# Antibody Fv design against UPF0235 protein NSJP_0417

Target, *Nitrospira* UPF0235 protein NSJP_0417: MTTSLLCDGKDGTVLTIHLQPKSSRTAWVGKRGDALKVRVAAAPVDGEANDALIAFLAGEFDVAARAISIESGFTGRRKRLLIRGVSARQLEARLSRYGWW

Starting Fv and first reference, numbered sequentially along each chain: VH: EVQLVESGGGLVQPKGSLKLSCAASGFTFSDFRMNWVRQAPGKGLEWVARIDYKPYNYATYYADSVKDRFTISRDDSQSMLYLQMNNLKTEDTAMYYCVRPSLLDFSPNSYYNIDYWGQGTLVTVSA VL: DIQMTQSTSSLSASLGDRVTISCRASQDIYLFLNWYQQKPDGTVKVLIYYANNLASGVPSRFSGSGSGTDYSLTISNLEQEDIATYFCQQHLGSTWTFGGGTKLEIK

The predicted pose of the binder on its target:
């Protein structure tokens, strides 16, 4: 379940996201291959969409927004984000309530 | 400095209604989900309700004991949290606390690695 | 609903002692567990969040441990100011659940 979507790193867990900007509201869309798809209610400019994504993930995992950093894909829709202080198993446990996999 | 100040408690008869308020200051209120927690006299802590922030469409969640009787709401422009309590029962008698939860942060002694609780407002439901 | 059980409702210990307070969840909560201290005057603060992270300003004599369904709060070198009731709380799901509390008294 977690091998391609969530990877343990040295300081936390890396999550692969496919980002869809300019949506009516921010929400999970679901699993898409080796990524999780999120839509955000923000303009498709990188700063706003990235901030919306980070705020959404922070709320999902009960972490401060600054504990989340974009490791790759700053200007692209496919992003890898580090979520510090939590393990892949903890993130998977929180996400399991959605039932996508 | 972070402050949470509850108000609106008091004495009310069963089946009555009461609205609690919590004034927040010293932090960006709109960035946080907020909670109500209560404690009946001589009893433990009981979570009552949560309201999420804008990225979650202000979704609300309730303990089974208050579901359909209590409504949590917020006004981000005024930094206010509310709890509308209807059809009150004697078992709702408690000190009600407004709570900003702690969030995990990577820096030790971070501003986020601490919760904030108001001093509470007492609700007494008696005939 | 995830139920949290603190089997010991009160505990007596001496100054300088090492004290362990236990908490059990009705299912695996994956370290989504906090410990709170409520002083006799009613003030509440988080001591430990995410099972084993010390909250800001909390003395290092407090520590948390455990995994799965079983969690513990340990207080080393007990001090007078540690007279309080201690609650565990899960935050895995959309709702919070507190344990019933353990009242700590000093002989």
């Amino acid at each position: 379940m977690t091998t391609s979507l969530l990877c343990d790193g040295k300081d936390g867990t890396v999550l692969t996201i496919h980002l869809q900007p300019k949506s009516s509201r921010t929400a999970w869309v679901g699993k898409r291959g080796d990524a999780l798809k999120v839509r955000v209610a923000a303009a498709p400019v990188d700063g706003e969409a990235n901030d919306a994504l980070i705020a959404f993930l922070a709320g999902e995992f009960d972490v401060a927004a600054r504990a989340i950093s974009i490791e790759s894909g700053f200007t692209g829709r496919r992003k890898r984000l580090l979520i510090r202080g939590v393990s892949a198993r903890q993130l998977e446990a929180r996400l399991s309530r959605y039932g996508w996999w | 400095e972070v402050q949470l100040v509850e108000s609106g408690g008091g004495l009310v008869q069963p089946k009555g209604s009461l609205k609690l308020s919590c004034a927040a200051s010293g932090f960006t209120f709109s960035d946080f989900r907020m909670n109500w927690v209560r404690q009946a006299p001589g009893k433990g802590l009981e979570w009552v309700a949560r309201i999420d922030y804008k990225p979650y469409n202000y979704a609300t969640y309730y303990a089974d004991s208050v579901k359909d009787r209590f409504t949590i709401s917020r006004d981000d422009s005024q930094s206010m949290l509310y709890l509308q309590m209807n059809n009150l029962k004697t078992e709702d008698t408690a000190m009600y606390y407004c709570v900003r939860p702690s969030l995990l942060d990577f820096s030790p002694n971070s501003y986020y690695n601490i919760d904030y609780w108001g001093q509470g407002t007492l609700v007494t439901v008696s005939a | 609903d995830i139920q949290m059980t603190q089997s010991t409702s009160s505990l007596s210990a001496s100054l300088g002692d090492r004290v362990t307070i236990s908490c059990r969840a009705s299912q695996d909560i994956y370290l989504f567990l906090n410990w709170y201290q409520q002083k006799p005057d009613g003030t509440v603060k988080v001591l430990i969040y995410y099972a084993n992270n010390l909250a800001s300003g909390v003395p290092s004599r407090f520590s948390g441990s455990g995994s799965g369904t079983d969690y513990s709060l340990t207080i080393s070198n007990l001090e007078q100011e540690d007279i309080a009731t201690y609650f565990c709380q899960q935050h895995l799901g959309s709702t919070w659940t507190f344990g019933g509390g353990t009242k700590l008294e000093i002989k």

All structures, and all verdicts on whether a replacement helps, harms or maintains binding, come from computation rather than measurement.

## Heavy-chain loops and their light-chain partners

Trial 1 is VH D105W, in CDR-H3, where the aspartate lies against target A64 and forms a salt bridge with R66. The variant is far inferior by the score. No reliable binding mode emerges, probably because tryptophan removes the charge pairing and adds considerable bulk.

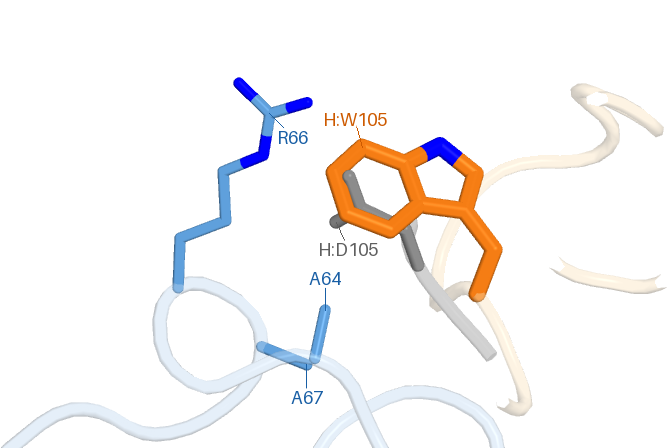
VH D105W near target A64, R66 and A67, with the old side chain gray, the new one orange and target residues blue. Only one of the repeated predictions is pictured each time, with dashes for its possible hydrogen bonds; the text goes by what most predictions agree on, which may be fewer bonds.

Trial 2 combines VH Y53R with VL L31F. The CDR-H2 tyrosine rests on target G59 and hydrogen-bonds to the backbone of A55 and G59; the CDR-L1 leucine touches target Q90. By the score, this pair is greatly inferior. Its placement is uncertain, and either replacement could be responsible.

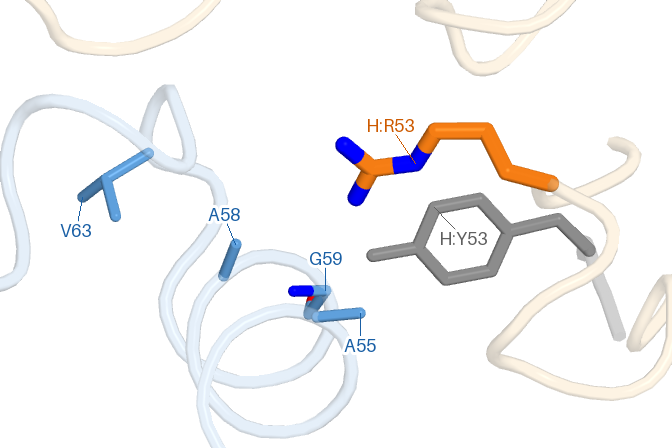
VH Y53R beside target A55, A58, G59 and V63.

In trial 3, VH D105Y replaces the partner of target R66, and VL F32T replaces a CDR-L1 ring lying against target Q90 and R94. The result is far inferior to the reference. No dependable complex is predicted. Losing the salt bridge may suffice, as trial 1 suggests, though threonine could contribute.

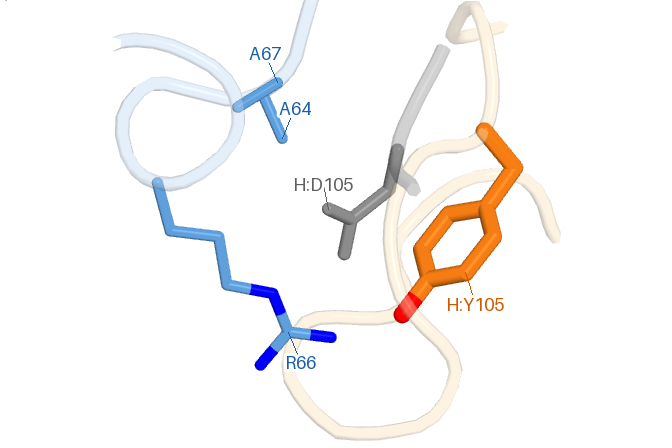
VH D105Y, overlaid on the reference pose, near target A64, R66 and A67.

Trial 4 pairs VH Y53I, at the contact with target A55 and G59, with VL L92S. That CDR-L3 leucine touches target A93, and its backbone hydrogen-bonds to R94. The score marks the variant as much inferior. It has no settled position; lost hydrogen bonding from tyrosine or lost packing from leucine might explain this.

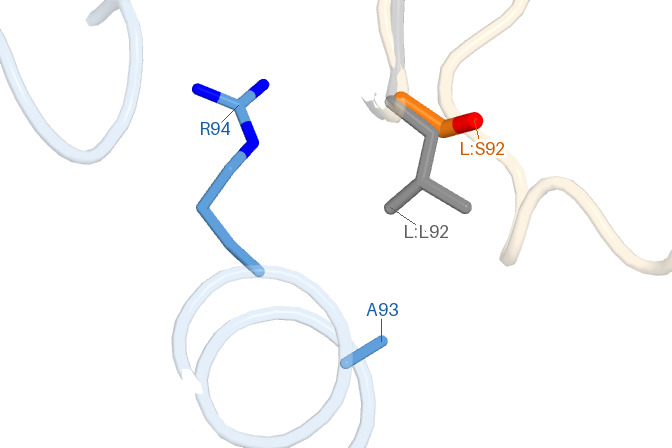
VL L92S, overlaid on the reference pose, with target A93 and R94.

## Around target G59 and D62

Trial 5 makes VL F32W/H91N. Phenylalanine meets target Q90 and R94, while the CDR-L3 histidine hydrogen-bonds to D62 and, through its backbone, to R94. The variant is comparable by the score, so the reference stays. Tryptophan packs against target F61 and R94, but asparagine only grazes D62. The larger ring may offset the lost bonds, or those bonds may matter little.

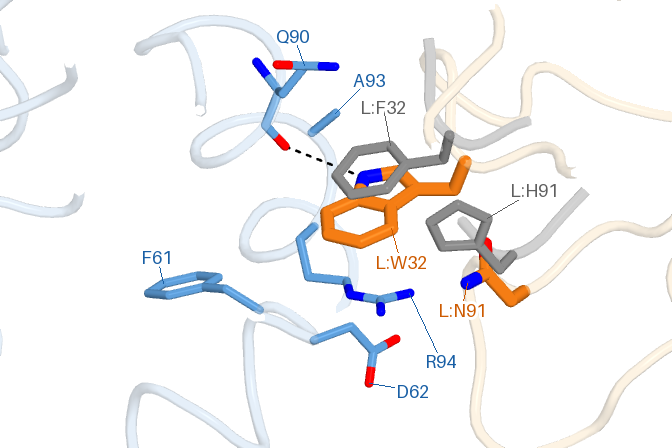
VL F32W/H91N with target F61, D62, Q90, A93 and R94.

Trial 6, VH Y53T/P55S, alters the tyrosine bonded to target A55 and G59 and a proline resting on A55 and F56. This design is inferior by the score. Threonine makes no lasting contact and serine hardly reaches target A55, suggesting that these small polar groups cover the helix poorly.

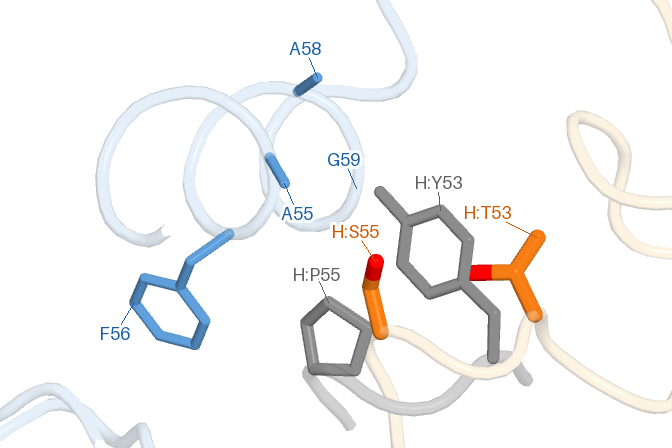
VH Y53T/P55S facing target A55, F56, A58 and G59.

Trial 7 joins VH F106Y to VL Y50R. The CDR-H3 phenylalanine contacts target R66, A67 and R84; the CDR-L2 tyrosine lies on D62 and hydrogen-bonds to the backbone of F61 and D62. The score is about level, and neither replacement is kept. VH Y106 retains target A67 and R84, while VL R50 merely brushes G85 and Q90. The old hydroxyl's bonds therefore seem dispensable.

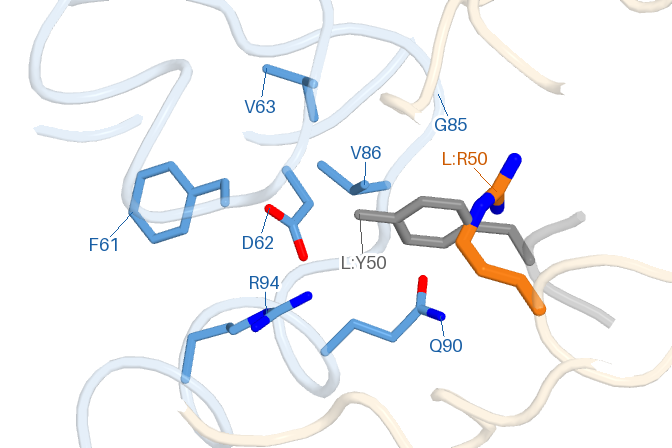
VL Y50R among target F61, D62, V63, G85, V86, Q90 and R94.

## The light chain along target Q90 to Y98

Trial 8 tests VL Y30A alone. This CDR-L1 tyrosine packs against target Q90 and A93, with its backbone hydrogen-bonded to Q90. The variant is on a par with the reference, which stands. Alanine scarcely touches either residue, implying that the ring contributes little here.

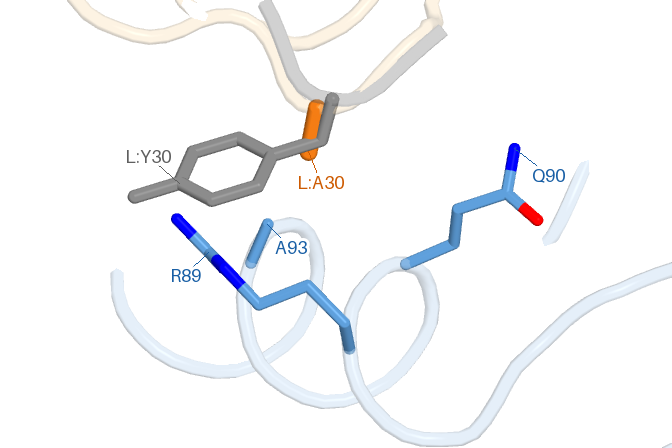
VL Y30A near target R89, Q90 and A93.

Trial 9 is VL L92F/S94F, in CDR-L3. Leucine contacts target A93 and R94, while serine only skims R97. Superior by the score, this pair becomes the reference. VL F92 spans target A93, R94 and R97, adding a backbone hydrogen bond to R97, and VL F94 packs against R97 and Y98. Rings plausibly suit the long arginine side chains and neighboring tyrosine, though their separate contributions are unknown.

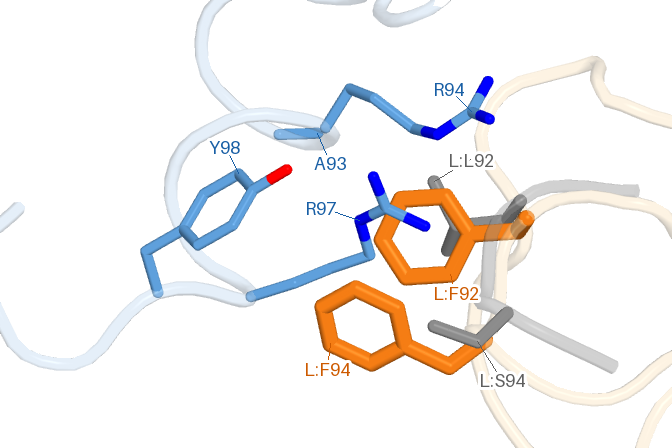
VL L92F/S94F against target A93, R94, R97 and Y98.

## CDR-H2 and contacts across the interface

Trial 10 makes VH Y56F/N57S. Tyrosine covers target F56, G59 and E60, hydrogen-bonding to F56 and E60; asparagine has only a glancing contact with R25. The score is essentially unchanged, and the reference remains. Phenylalanine preserves the packing without the hydrogen bonds, and serine still skirts target R25, so the hydroxyl appears optional.

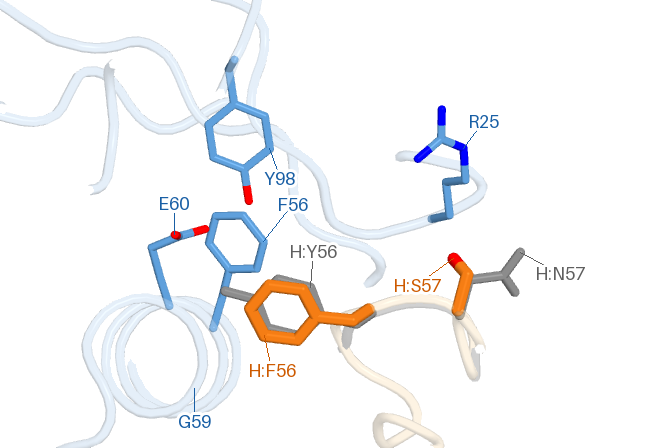
VH Y56F/N57S with target R25, F56, G59, E60 and Y98.

Trial 11 combines VH N109D, at a CDR-H3 position without stable target contact, and VL F32R, at the ring touching target Q90 and R94. The variant proves far inferior. No trustworthy pose is found. Repulsion between the new arginine and target R94 is plausible, but aspartate could also disturb its loop.

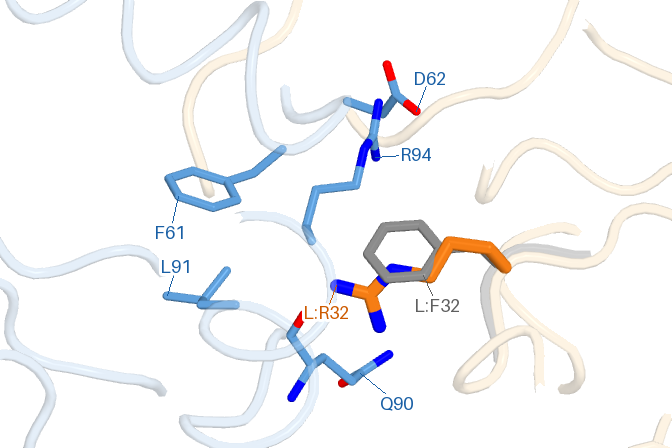
VL F32R, overlaid on the reference pose, near target F61, D62, Q90, L91 and R94.

Trial 12 couples VH Y53I with VL G93Y. The tyrosine bonds to target A55 and G59, and the CDR-L3 glycine lies marginally against R97. By the score, the pair is inferior by a wide margin. The complex is poorly defined. Another setback involving VH Y53 suggests that it matters, although replacing glycine could strain CDR-L3.

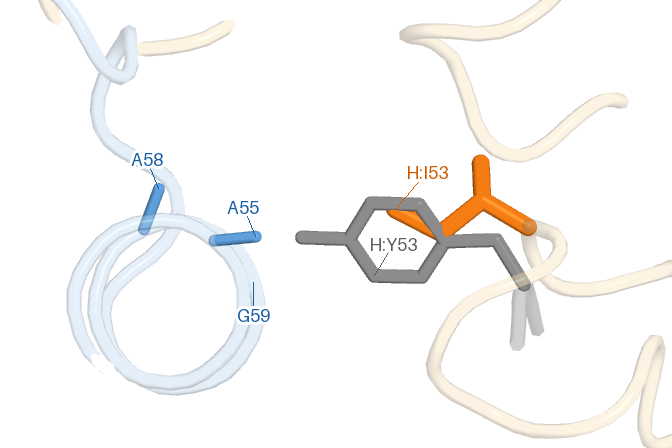
VH Y53I beside target A55, A58 and G59.

Trial 13, VH P55M/Y56S, replaces the proline on target A55 and F56 and the tyrosine covering F56, G59 and E60. The score rates it inferior. The Fv shifts, with methionine meeting target A52 and A55 and serine barely reaching F56. Lost coverage at VH 56 is a likely cause, though removing proline may also reshape the loop.

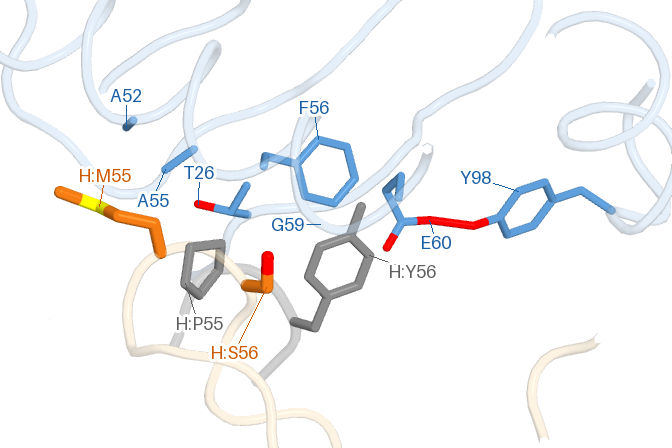
VH P55M/Y56S with target T26, A52, A55, F56, G59, E60 and Y98.

Trial 14 changes that same tyrosine over target F56, G59 and E60 alone, with VH Y56R. The variant is superior and takes over as the reference. Arginine keeps the packing and the hydrogen bond to target F56's backbone, adding a salt bridge with E60 and a hydrogen bond to Y98. Its length probably preserves coverage while its charge complements the glutamate.

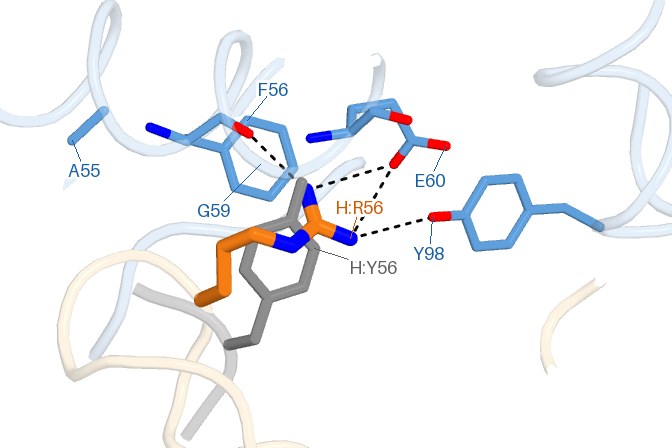
VH Y56R with target A55, F56, G59, E60 and Y98.

## CDR-L1 and the target's D62 loop

Trial 15 is VL Y30L/F32L. In the reference, tyrosine touches target R89, Q90 and A93, and phenylalanine touches Q90 and R94. This combination is inferior by the score. VL L30 keeps only target A93, VL L32 meets A93 and R94, and the salt bridge from VL D28 to target R89 disappears. Since VL Y30A was tolerated earlier, losing the ring at VL 32 is the likelier cause.

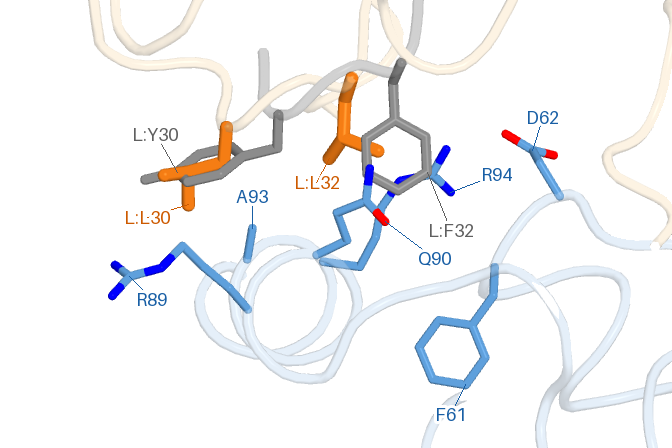
VL Y30L/F32L near target F61, D62, R89, Q90, A93 and R94.

Trial 16 pairs VH L104Y with VL Y50F. The CDR-H3 leucine packs against target V63 and G85 and forms backbone-to-backbone hydrogen bonds with D62 and A64. The tyrosine touches target D62 and V86 and bonds to the backbone of F61 and D62. The score finds the pair superior, making it the reference. VH Y104 keeps only the backbone bonds and VL F50 only the packing. VH F106 gains target V63 and VL L31 gains Q90, but the contacts do not clearly explain the improvement.

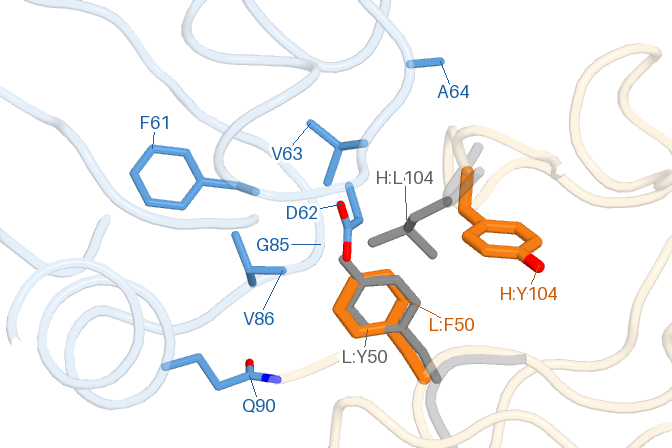
VH L104Y and VL Y50F with target F61, D62, V63, A64, G85, V86 and Q90.

## The assembled interface

The best design carries VH Y56R/L104Y and VL Y50F/L92F/S94F. It is far superior to the start by the score, with a confidently predicted interface.

Final Fv: VH: EVQLVESGGGLVQPKGSLKLSCAASGFTFSDFRMNWVRQAPGKGLEWVARIDYKPRNYATYYADSVKDRFTISRDDSQSMLYLQMNNLKTEDTAMYYCVRPSLYDFSPNSYYNIDYWGQGTLVTVSA VL: DIQMTQSTSSLSASLGDRVTISCRASQDIYLFLNWYQQKPDGTVKVLIYFANNLASGVPSRFSGSGSGTDYSLTISNLEQEDIATYFCQQHFGFTWTFGGGTKLEIK

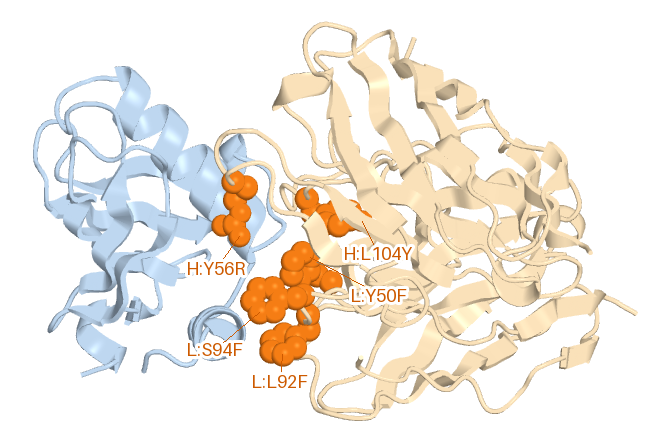
The whole final complex, with the target pale blue, the Fv pale orange and side chains differing from the start as orange spheres.

The predictions favor complementary charges: aspartate at VH 105 for target R66, and arginine at VH 56 for target E60. Each position has evidence from a single replacement. They also favor aromatic rings at VL 92 and 94, tested together, along target A93 to Y98.

The target's D62 loop is held by VH R33, VL H91 and the backbone of VH 104. Tyrosine at VH 104 with phenylalanine at VL 50 is favored as a pair. Tyrosine at VH 53 and a ring at VL 32 look worth keeping, though neither was changed alone, while VL 30 tolerates alanine.

The modelled results argue against aromatics at VH 105, trimming the CDR-H2 side chains that cover target A55 to E60, and, more tentatively, positive charge at VL 32 beside target R94.